Reading mutations in a minibinder for a PqqD family protein

The target is a PqqD family protein from Zetaproteobacteria: MSETFEIIVPEYPKRVDRLVCEELEEMGSYVYIHEDNGTTVTLNPTASAVFDMCDGEHRAEDMAGLIAETLGVEHAVALRDVNDVLAELSGFGFFQN

The starting binder is an 81-residue minibinder: MDLSKLSKKELRELAKKKLKKQASMSKKEKKENIEREKKLAKKLGAEFKKIGIEVDENGEIVYDFGEVIKVKNAEALFAAQ

This is the structural model for those sequences.
């Protein structure tokens, strides 16, 4: 088997270029659609905030720092959450790098 | 919204706004949203995964900051609403 099943998260994750983002007001969540293959995720506001920061200029530590500062949670706690979100998004194919 | 048009500073402000929106929700609102999302995922045969960590006023870890619903295409998602 030449393909690995490992999830690789880039150090500076960058969203794919052809991505549509819409708010689902009734559920208070956000839909992101990968236009090349139709893969679609719905994220709550916290996970959406993480994905929005995936512009190729933020590390997971930078994202966790904003979360910790904004919500008053421990940085290590926020970082675990961020890493979990990034791993899922990477596995779904939402990063170009 | 077109995220590619936002600067790094603007993305960080948008992220802060979303974080505060989630944090300001009552426990009842969060529970209701989660139940709606679980029902939707079940109806679509989609994967529902809870991600994220929330702490209460006592410092105890309470999950539910993040949820991910993966569906095969958006048309099924919108039709199910």
């Amino acid at each position: 088997m030449s393909e690995t099943f490992e999830i690789i998260v880039p150090e500076y994750p960058k969203r794919v270029d052809r991505l549509v983002c819409e708010e689902l007001e009734e559920m208070g969540s956000y839909v992101y659609i990968h236009e090349d293959n139709g893969t679609t995720v719905t994220l709550n506001p916290t996970a959406s905030a993480v994905f929005d920061m995936c512009d190729g200029e933020h590390r997971a530590e930078d994202m966790a720092g904003l979360i910790a500062e904004t919500l008053g949670v421990e940085h290590a706690v926020a970082l675990r959450d961020v890493n979990d979100v990034l791993a899922e998004l990477s596995g779904f194919g939402f990063f170009q790098n | 919204m077109d995220l590619s048009k936002l600067s790094k500073k603007e993305l960080r402000e948008l992220a802060k706004k979303k974080l505060k929106k989630q944090a300001s929700m009552s426990k009842k609102e969060k529970k209701e949203n989660i139940e709606r999302e679980k029902k939707l995922a079940k109806k679509l045969g989609a994967e529902f995964k809870k991600i994220g960590i929330e702490v209460d006023e006592n410092g105890e870890i309470v999950y539910d900051f993040g949820e991910v619903i993966k569906v095969k295409n958006a048309e099924a998602l919108f039709a199910a609403q």

Every structure and outcome here is a model's prediction, and none has been checked by experiment.

Is glutamate in place of the binder's Lys70 likely to make it stickier toward the target? No, likely far less sticky. This strand residue touches target Phe92 with either charge, but the binder shifts, and its Met1 and Leu3 lose their hold on target Cys21, Arg15 and Asp52. The local contacts do not explain so large a drop. The starting binder remains the reference, the best design so far.

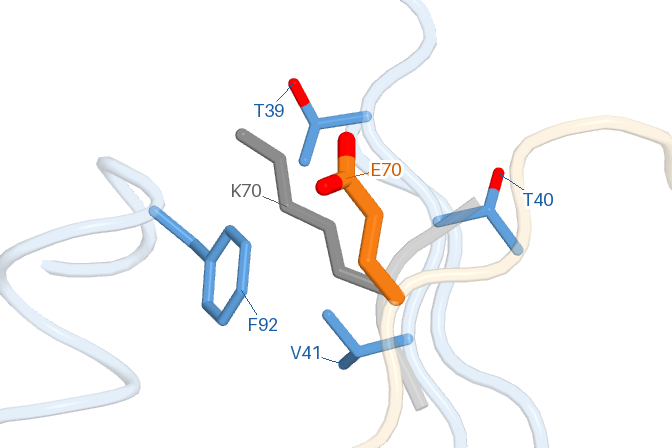
Glutamate (orange) in place of Lys70 (gray), with target Thr39, Thr40, Val41 and Phe92 in blue. In every panel, a dashed line is a polar contact in that particular model; the text goes by what most predictions agree on, which may be fewer bonds.

What happens to binding with threonine in place of Leu11, tryptophan in place of Leu40 and threonine in place of Val68? It is predicted to weaken. Thr11 trades target Asp55 for Met53, and Trp40 reaches more of the target. Thr68, however, gives up valine's contacts with target Val41, Leu43 and Phe92, and the binder shifts, losing the backbone hydrogen bond from its Ile69 to target Thr42. A polar group may suit that greasy patch poorly, though any of the mutations could contribute.

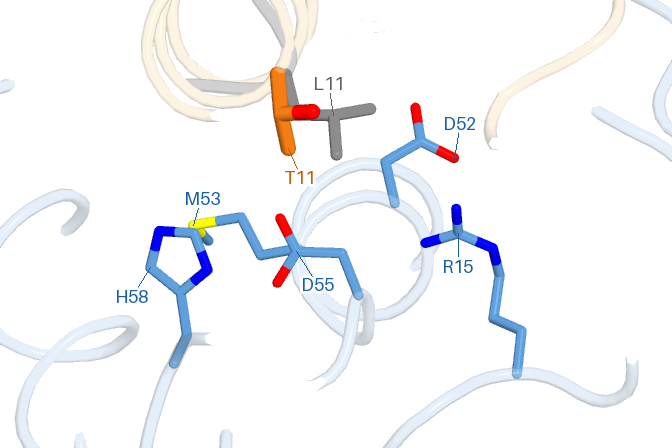
Threonine in place of Leu11, with target Arg15, Asp52, Met53 and Asp55.

If glutamate went in place of Ala15, histidine in place of Arg36 and leucine in place of Val55, would the complex be more or less stable? Much less stable, the model predicts, and it cannot place the binder reliably. In the reference, Ala15 in the first helix rests against target Ala49 and Met53, while the other two positions contribute little contact. A larger, charged side chain in that nonpolar spot is a plausible cause.

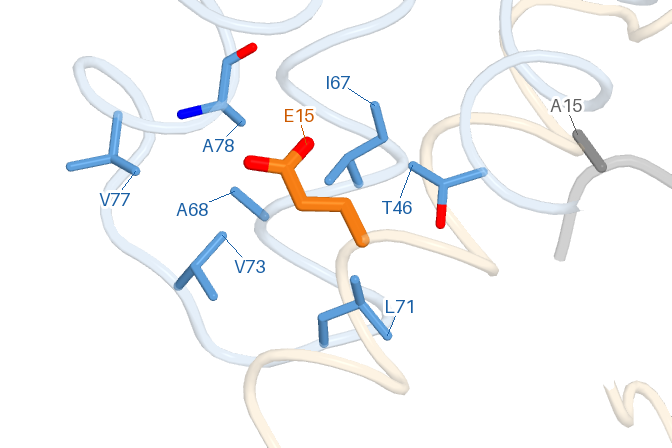
Glutamate in place of Ala15, laid onto the reference pose, with target Thr46, Ile67 and Leu71.

Does leucine in place of Asn33 weaken the interaction? No, the predicted interaction is essentially unaffected. Asparagine, in the binder's second helix, only grazes target Glu26 and Met27. Leucine settles against Met27, but this nonpolar contact apparently adds little, and it is not kept.

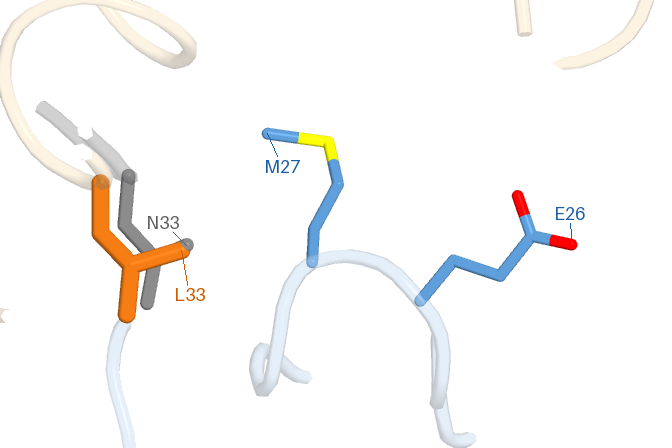
Leucine in place of Asn33, with target Glu26 and Met27.

Are isoleucine in place of Arg12, phenylalanine in place of Glu67 and proline in place of Asn73 likely to make the binder stickier? No, binding is likely unchanged. Ile12 exchanges a hydrogen bond to target His58 for packing against His58 and Met53. Phe67 adds target Leu43 to its Asn44 contact, and Pro73 meets target Gly38. Meanwhile, the binder's last helix loses touch with target Val31 and Ile33, so gains and losses may cancel.

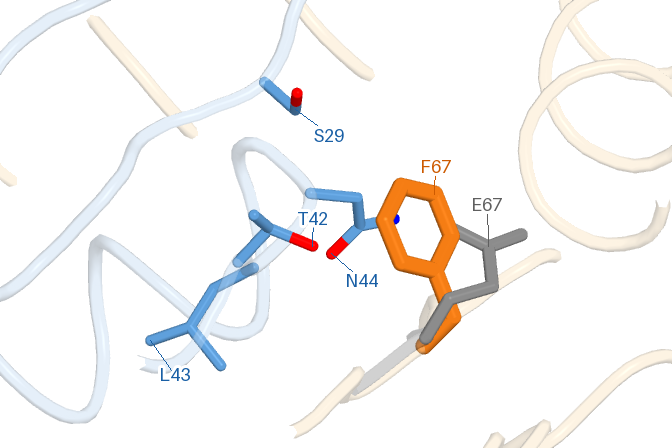
Phenylalanine in place of Glu67, with target Ser29, Thr42, Leu43 and Asn44.

What happens with methionine in place of Ala15, asparagine in place of Leu40 and leucine in place of Ile51? Predicted binding gets far weaker, with no trustworthy arrangement of the complex. Leu40 had touched target Met27, and Ile51 had lain against target Asp84, Val85 and Glu88. Both charged and nonpolar replacements for Ala15 have now appeared in large losses, which suggests limited room there, though neither came alone.

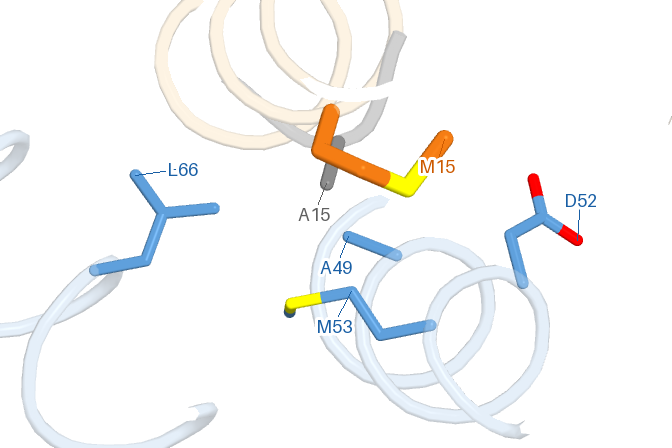
Methionine in place of Ala15, with target Ala49, Asp52, Met53 and Leu66.

If tryptophan went in place of Glu67, would the complex be more or less stable? More stable, according to the prediction. Glutamate touched only target Asn44. Tryptophan spreads across target Ser29, Thr42, Leu43 and Asn44, and its backbone forms hydrogen bonds with Asn44. Nearby, binder Gln22 also gains a hydrogen bond to Asn44. The broad ring probably helps seat the binder's third strand, covering surface that phenylalanine did not reach. This mutation acts alone, so it earns the credit, and the design becomes the reference.

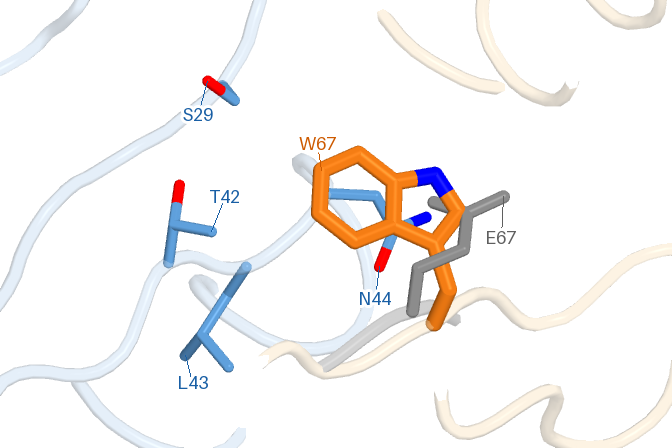
Tryptophan in place of Glu67, with target Ser29, Thr42, Leu43 and Asn44.

Do histidine in place of the binder's Leu19, methionine in place of Ile51 and isoleucine in place of Val71 weaken the interaction? Yes, severely in the prediction, which leaves the binder's position uncertain. Leu19 had nestled among target Thr46, Ala49, Ile67, Thr70 and Leu71, a largely nonpolar site that may reject a polar ring. But Ile51 beside target Val85 and Val71 against target Thr40 also change, so the cause is unresolved.

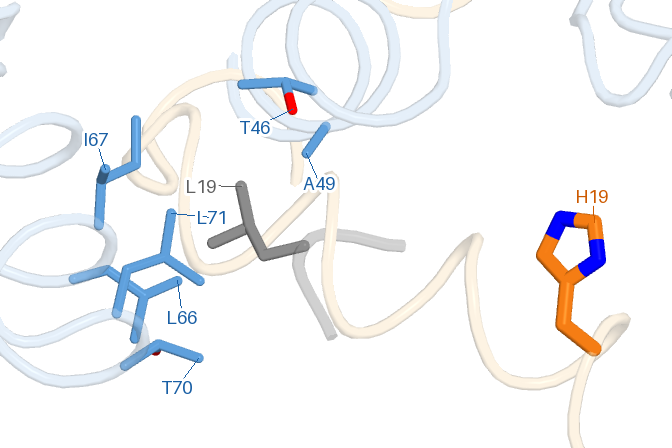
Histidine in place of binder Leu19, laid onto the reference pose, with target Thr46, Ala49, Ile67, Thr70 and Leu71.

Are asparagine in place of Glu37, phenylalanine in place of Ile69 and glutamate in place of Lys70 likely to make the binder stickier? Yes, likely stickier. Where glutamate hardly reached the target, Asn37 forms hydrogen bonds to target Ser29 and the backbone of Met27, a job that suits its amide. Phe69 keeps the backbone bond to target Thr42 and adds packing against it. Glu70 touches target Thr39 as well as Phe92. That same mutation was costly alone in the starting binder, so its effect may depend on its surroundings. All three join Trp67 in the new reference, with no way to divide the credit.

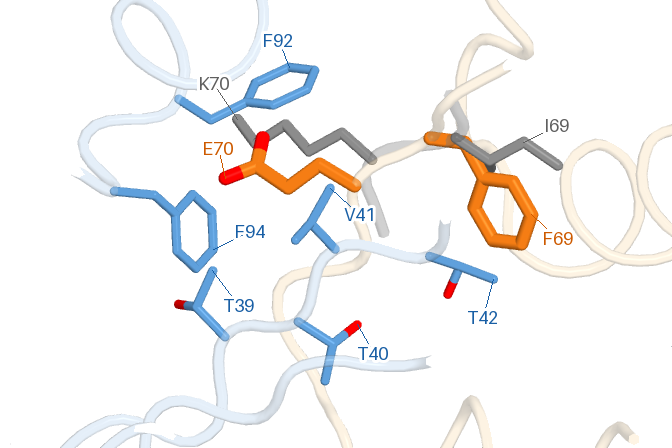
Glutamate in place of Lys70 and phenylalanine in place of Ile69, with target Thr39, Thr42 and Phe92.

What happens with glutamate in place of Arg12, leucine in place of Lys18 and lysine in place of Tyr63? Nothing really; predicted binding is roughly unchanged. Glu12 still bonds to target His58. Leu18 gives up a salt bridge to target Asp52 and hydrogen bonds to Tyr32 and Ser48, but keeps lysine's packing against target Tyr30, Pro45, Ser48 and Ala49. Lys63 loses tyrosine's contacts with target Val77 and Asp81 and sits near the positive Arg80. These polar bonds may matter less than their appearance suggests.

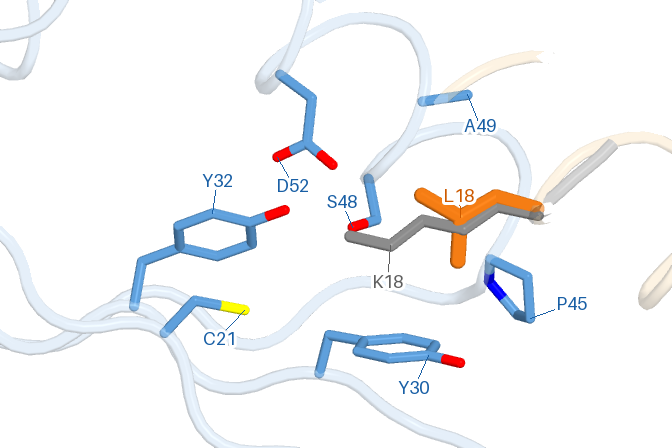
Leucine in place of Lys18, with target Tyr30, Tyr32, Pro45, Ser48, Ala49 and Asp52.

If isoleucine went in place of Leu14, arginine in place of Lys18 and phenylalanine in place of Tyr63, would the complex be more or less stable? About equally stable, by prediction. Ile14 draws back from target Asp52, while Arg18 preserves the salt bridge to it and lysine's packing. Lacking a hydroxyl, Phe63 loses the hydrogen bond to target Asp81 but still touches Val77. These conservative swaps seem tolerated, and the reference stands.

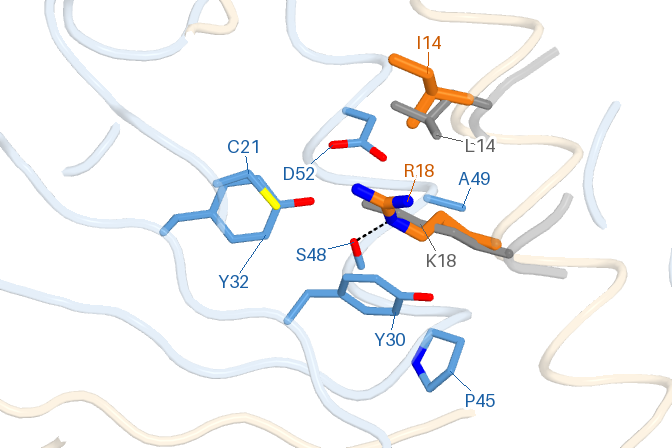
Arginine in place of Lys18 and isoleucine in place of Leu14, with target Tyr30, Pro45, Ser48 and Asp52.

Do tyrosine in place of Asn37, tyrosine in place of Trp67 and isoleucine in place of Glu70 weaken the interaction? Yes, the predicted interaction weakens greatly. Tyr37 keeps a hydrogen bond to target Ser29 but loses the one to the Met27 backbone, and Ile70 trades target Thr39 for Val41. Tyr67 no longer covers target Ser29 and Thr42 and loses the backbone-to-backbone bond with Asn44. This fits the idea that position 67 benefits from the larger ring, without isolating it as the cause.

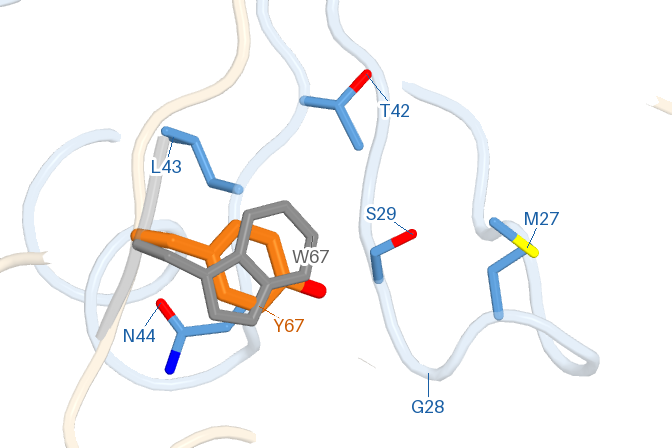
Tyrosine in place of Trp67, with target Ser29, Thr42, Leu43 and Asn44.

Are phenylalanine in place of Met1, leucine in place of Asp2 and tyrosine in place of Leu11 likely to make the binder stickier? No, likely less sticky. Phe1 keeps the backbone bond to target Cys21 and adds packing, Leu2 makes no lasting contact, and Tyr11 leaves target Asp55 for a hydrogen bond to Arg15. Farther along, binder Leu19 and Lys20 lose target Leu71 and Thr70, respectively, so the first helix may sit less snugly.

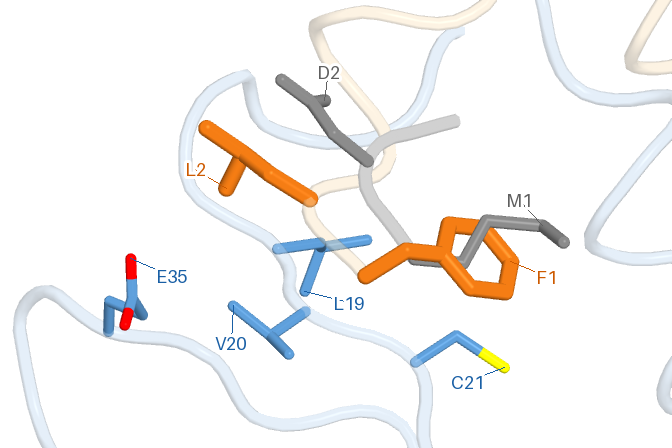
Phenylalanine in place of Met1 and leucine in place of Asp2, with target Leu19, Val20 and Cys21.

What happens with glutamate in place of Lys20, isoleucine in place of Val68 and aspartate in place of Glu70? Predicted binding stays about the same. Glu20 eases away from target Thr70, and Asp70 swaps target Thr39 for Val41. Ile68 keeps valine's contacts with target Leu43 and Glu88 and extends to Val41, Leu89 and Phe92. A slightly larger nonpolar side chain seems to fit, though the combination brings no net gain.

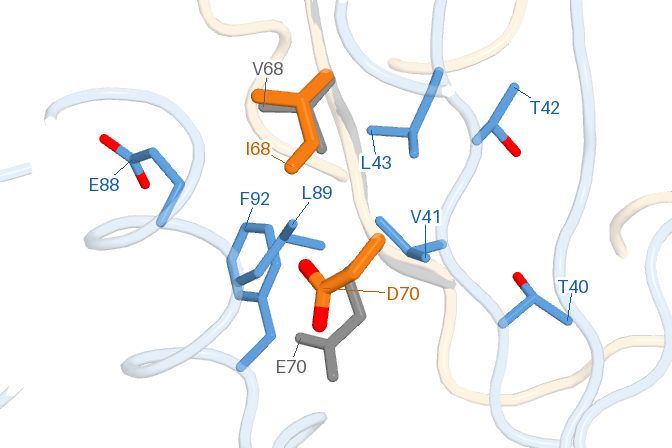
Isoleucine in place of Val68 and aspartate in place of Glu70, with target Val41, Leu43, Glu88, Leu89 and Phe92.

If glutamate went in place of Lys21, methionine in place of Tyr63 and tyrosine in place of Val68, would the complex be more or less stable? Far less stable in the model, which finds no dependable binding position. Lys21 had formed a salt bridge with target Glu23, which glutamate would be expected to repel. Tyrosine may also be too bulky beside target Leu43. Position 63, having tolerated other changes, is a less obvious suspect.

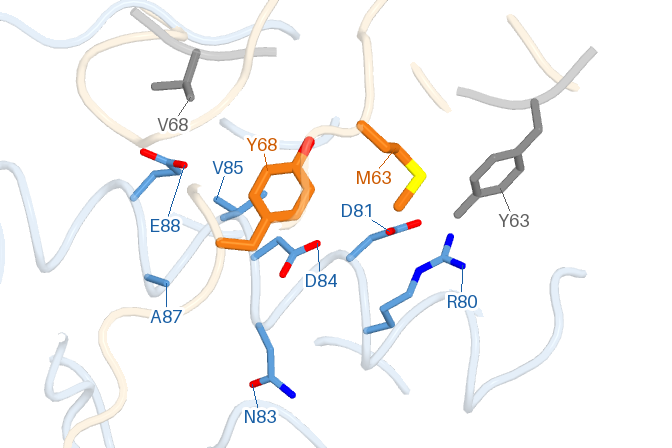
Tyrosine in place of Val68 and methionine in place of Tyr63, laid onto the reference pose, with target Arg80, Asp81, Val85 and Glu88.

Does glutamine in place of Lys72 weaken the interaction? No, it is predicted to be essentially unaffected. Both side chains sit in a binder loop and only skim target Asn37, Gly38 and Thr39, so the charge here probably matters little.

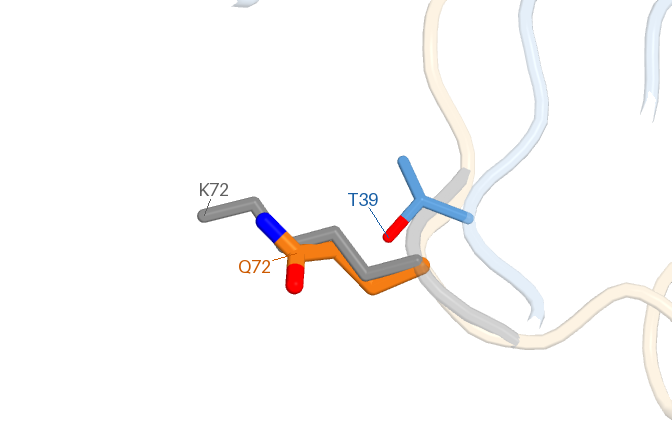
Glutamine in place of Lys72, with target Thr39.

The best design overall carries Asn37, Trp67, Phe69 and Glu70. Its modelled interface is confident, and it is predicted to bind far better than the starting binder: MDLSKLSKKELRELAKKKLKKQASMSKKEKKENIERNKKLAKKLGAEFKKIGIEVDENGEIVYDFGWVFEVKNAEALFAAQ

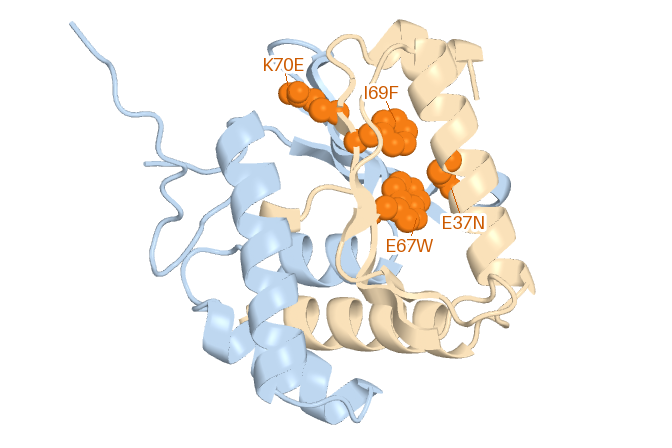
The final complex, with the target pale blue, the binder pale orange and the side chains that differ from the start as orange spheres.

The predictions favor a binder whose third strand keeps its backbone hydrogen bonds to target Thr40, Thr42 and Asn44. Tryptophan at binder position 67 has the clearest support, with a compact nonpolar valine or isoleucine at 68. Asn37, Phe69 and Glu70 are favored as a group. Binder Phe65, never varied, contacts a broad patch including target Val50, Ile67 and Val85.

With less certainty, since these positions changed only in combinations, the predictions favor a small Ala15 and a nonpolar Leu19 against the target's helices, a positive Lys21 facing target Glu23, and keeping Leu11 and Ile51. Binder positions 12, 18, 33, 63 and 72 look more forgiving. The changes to avoid appear to be bulk at 15, a polar ring at 19, a negative charge at 21, threonine or tyrosine at 68, and Glu70 alone in the starting binder.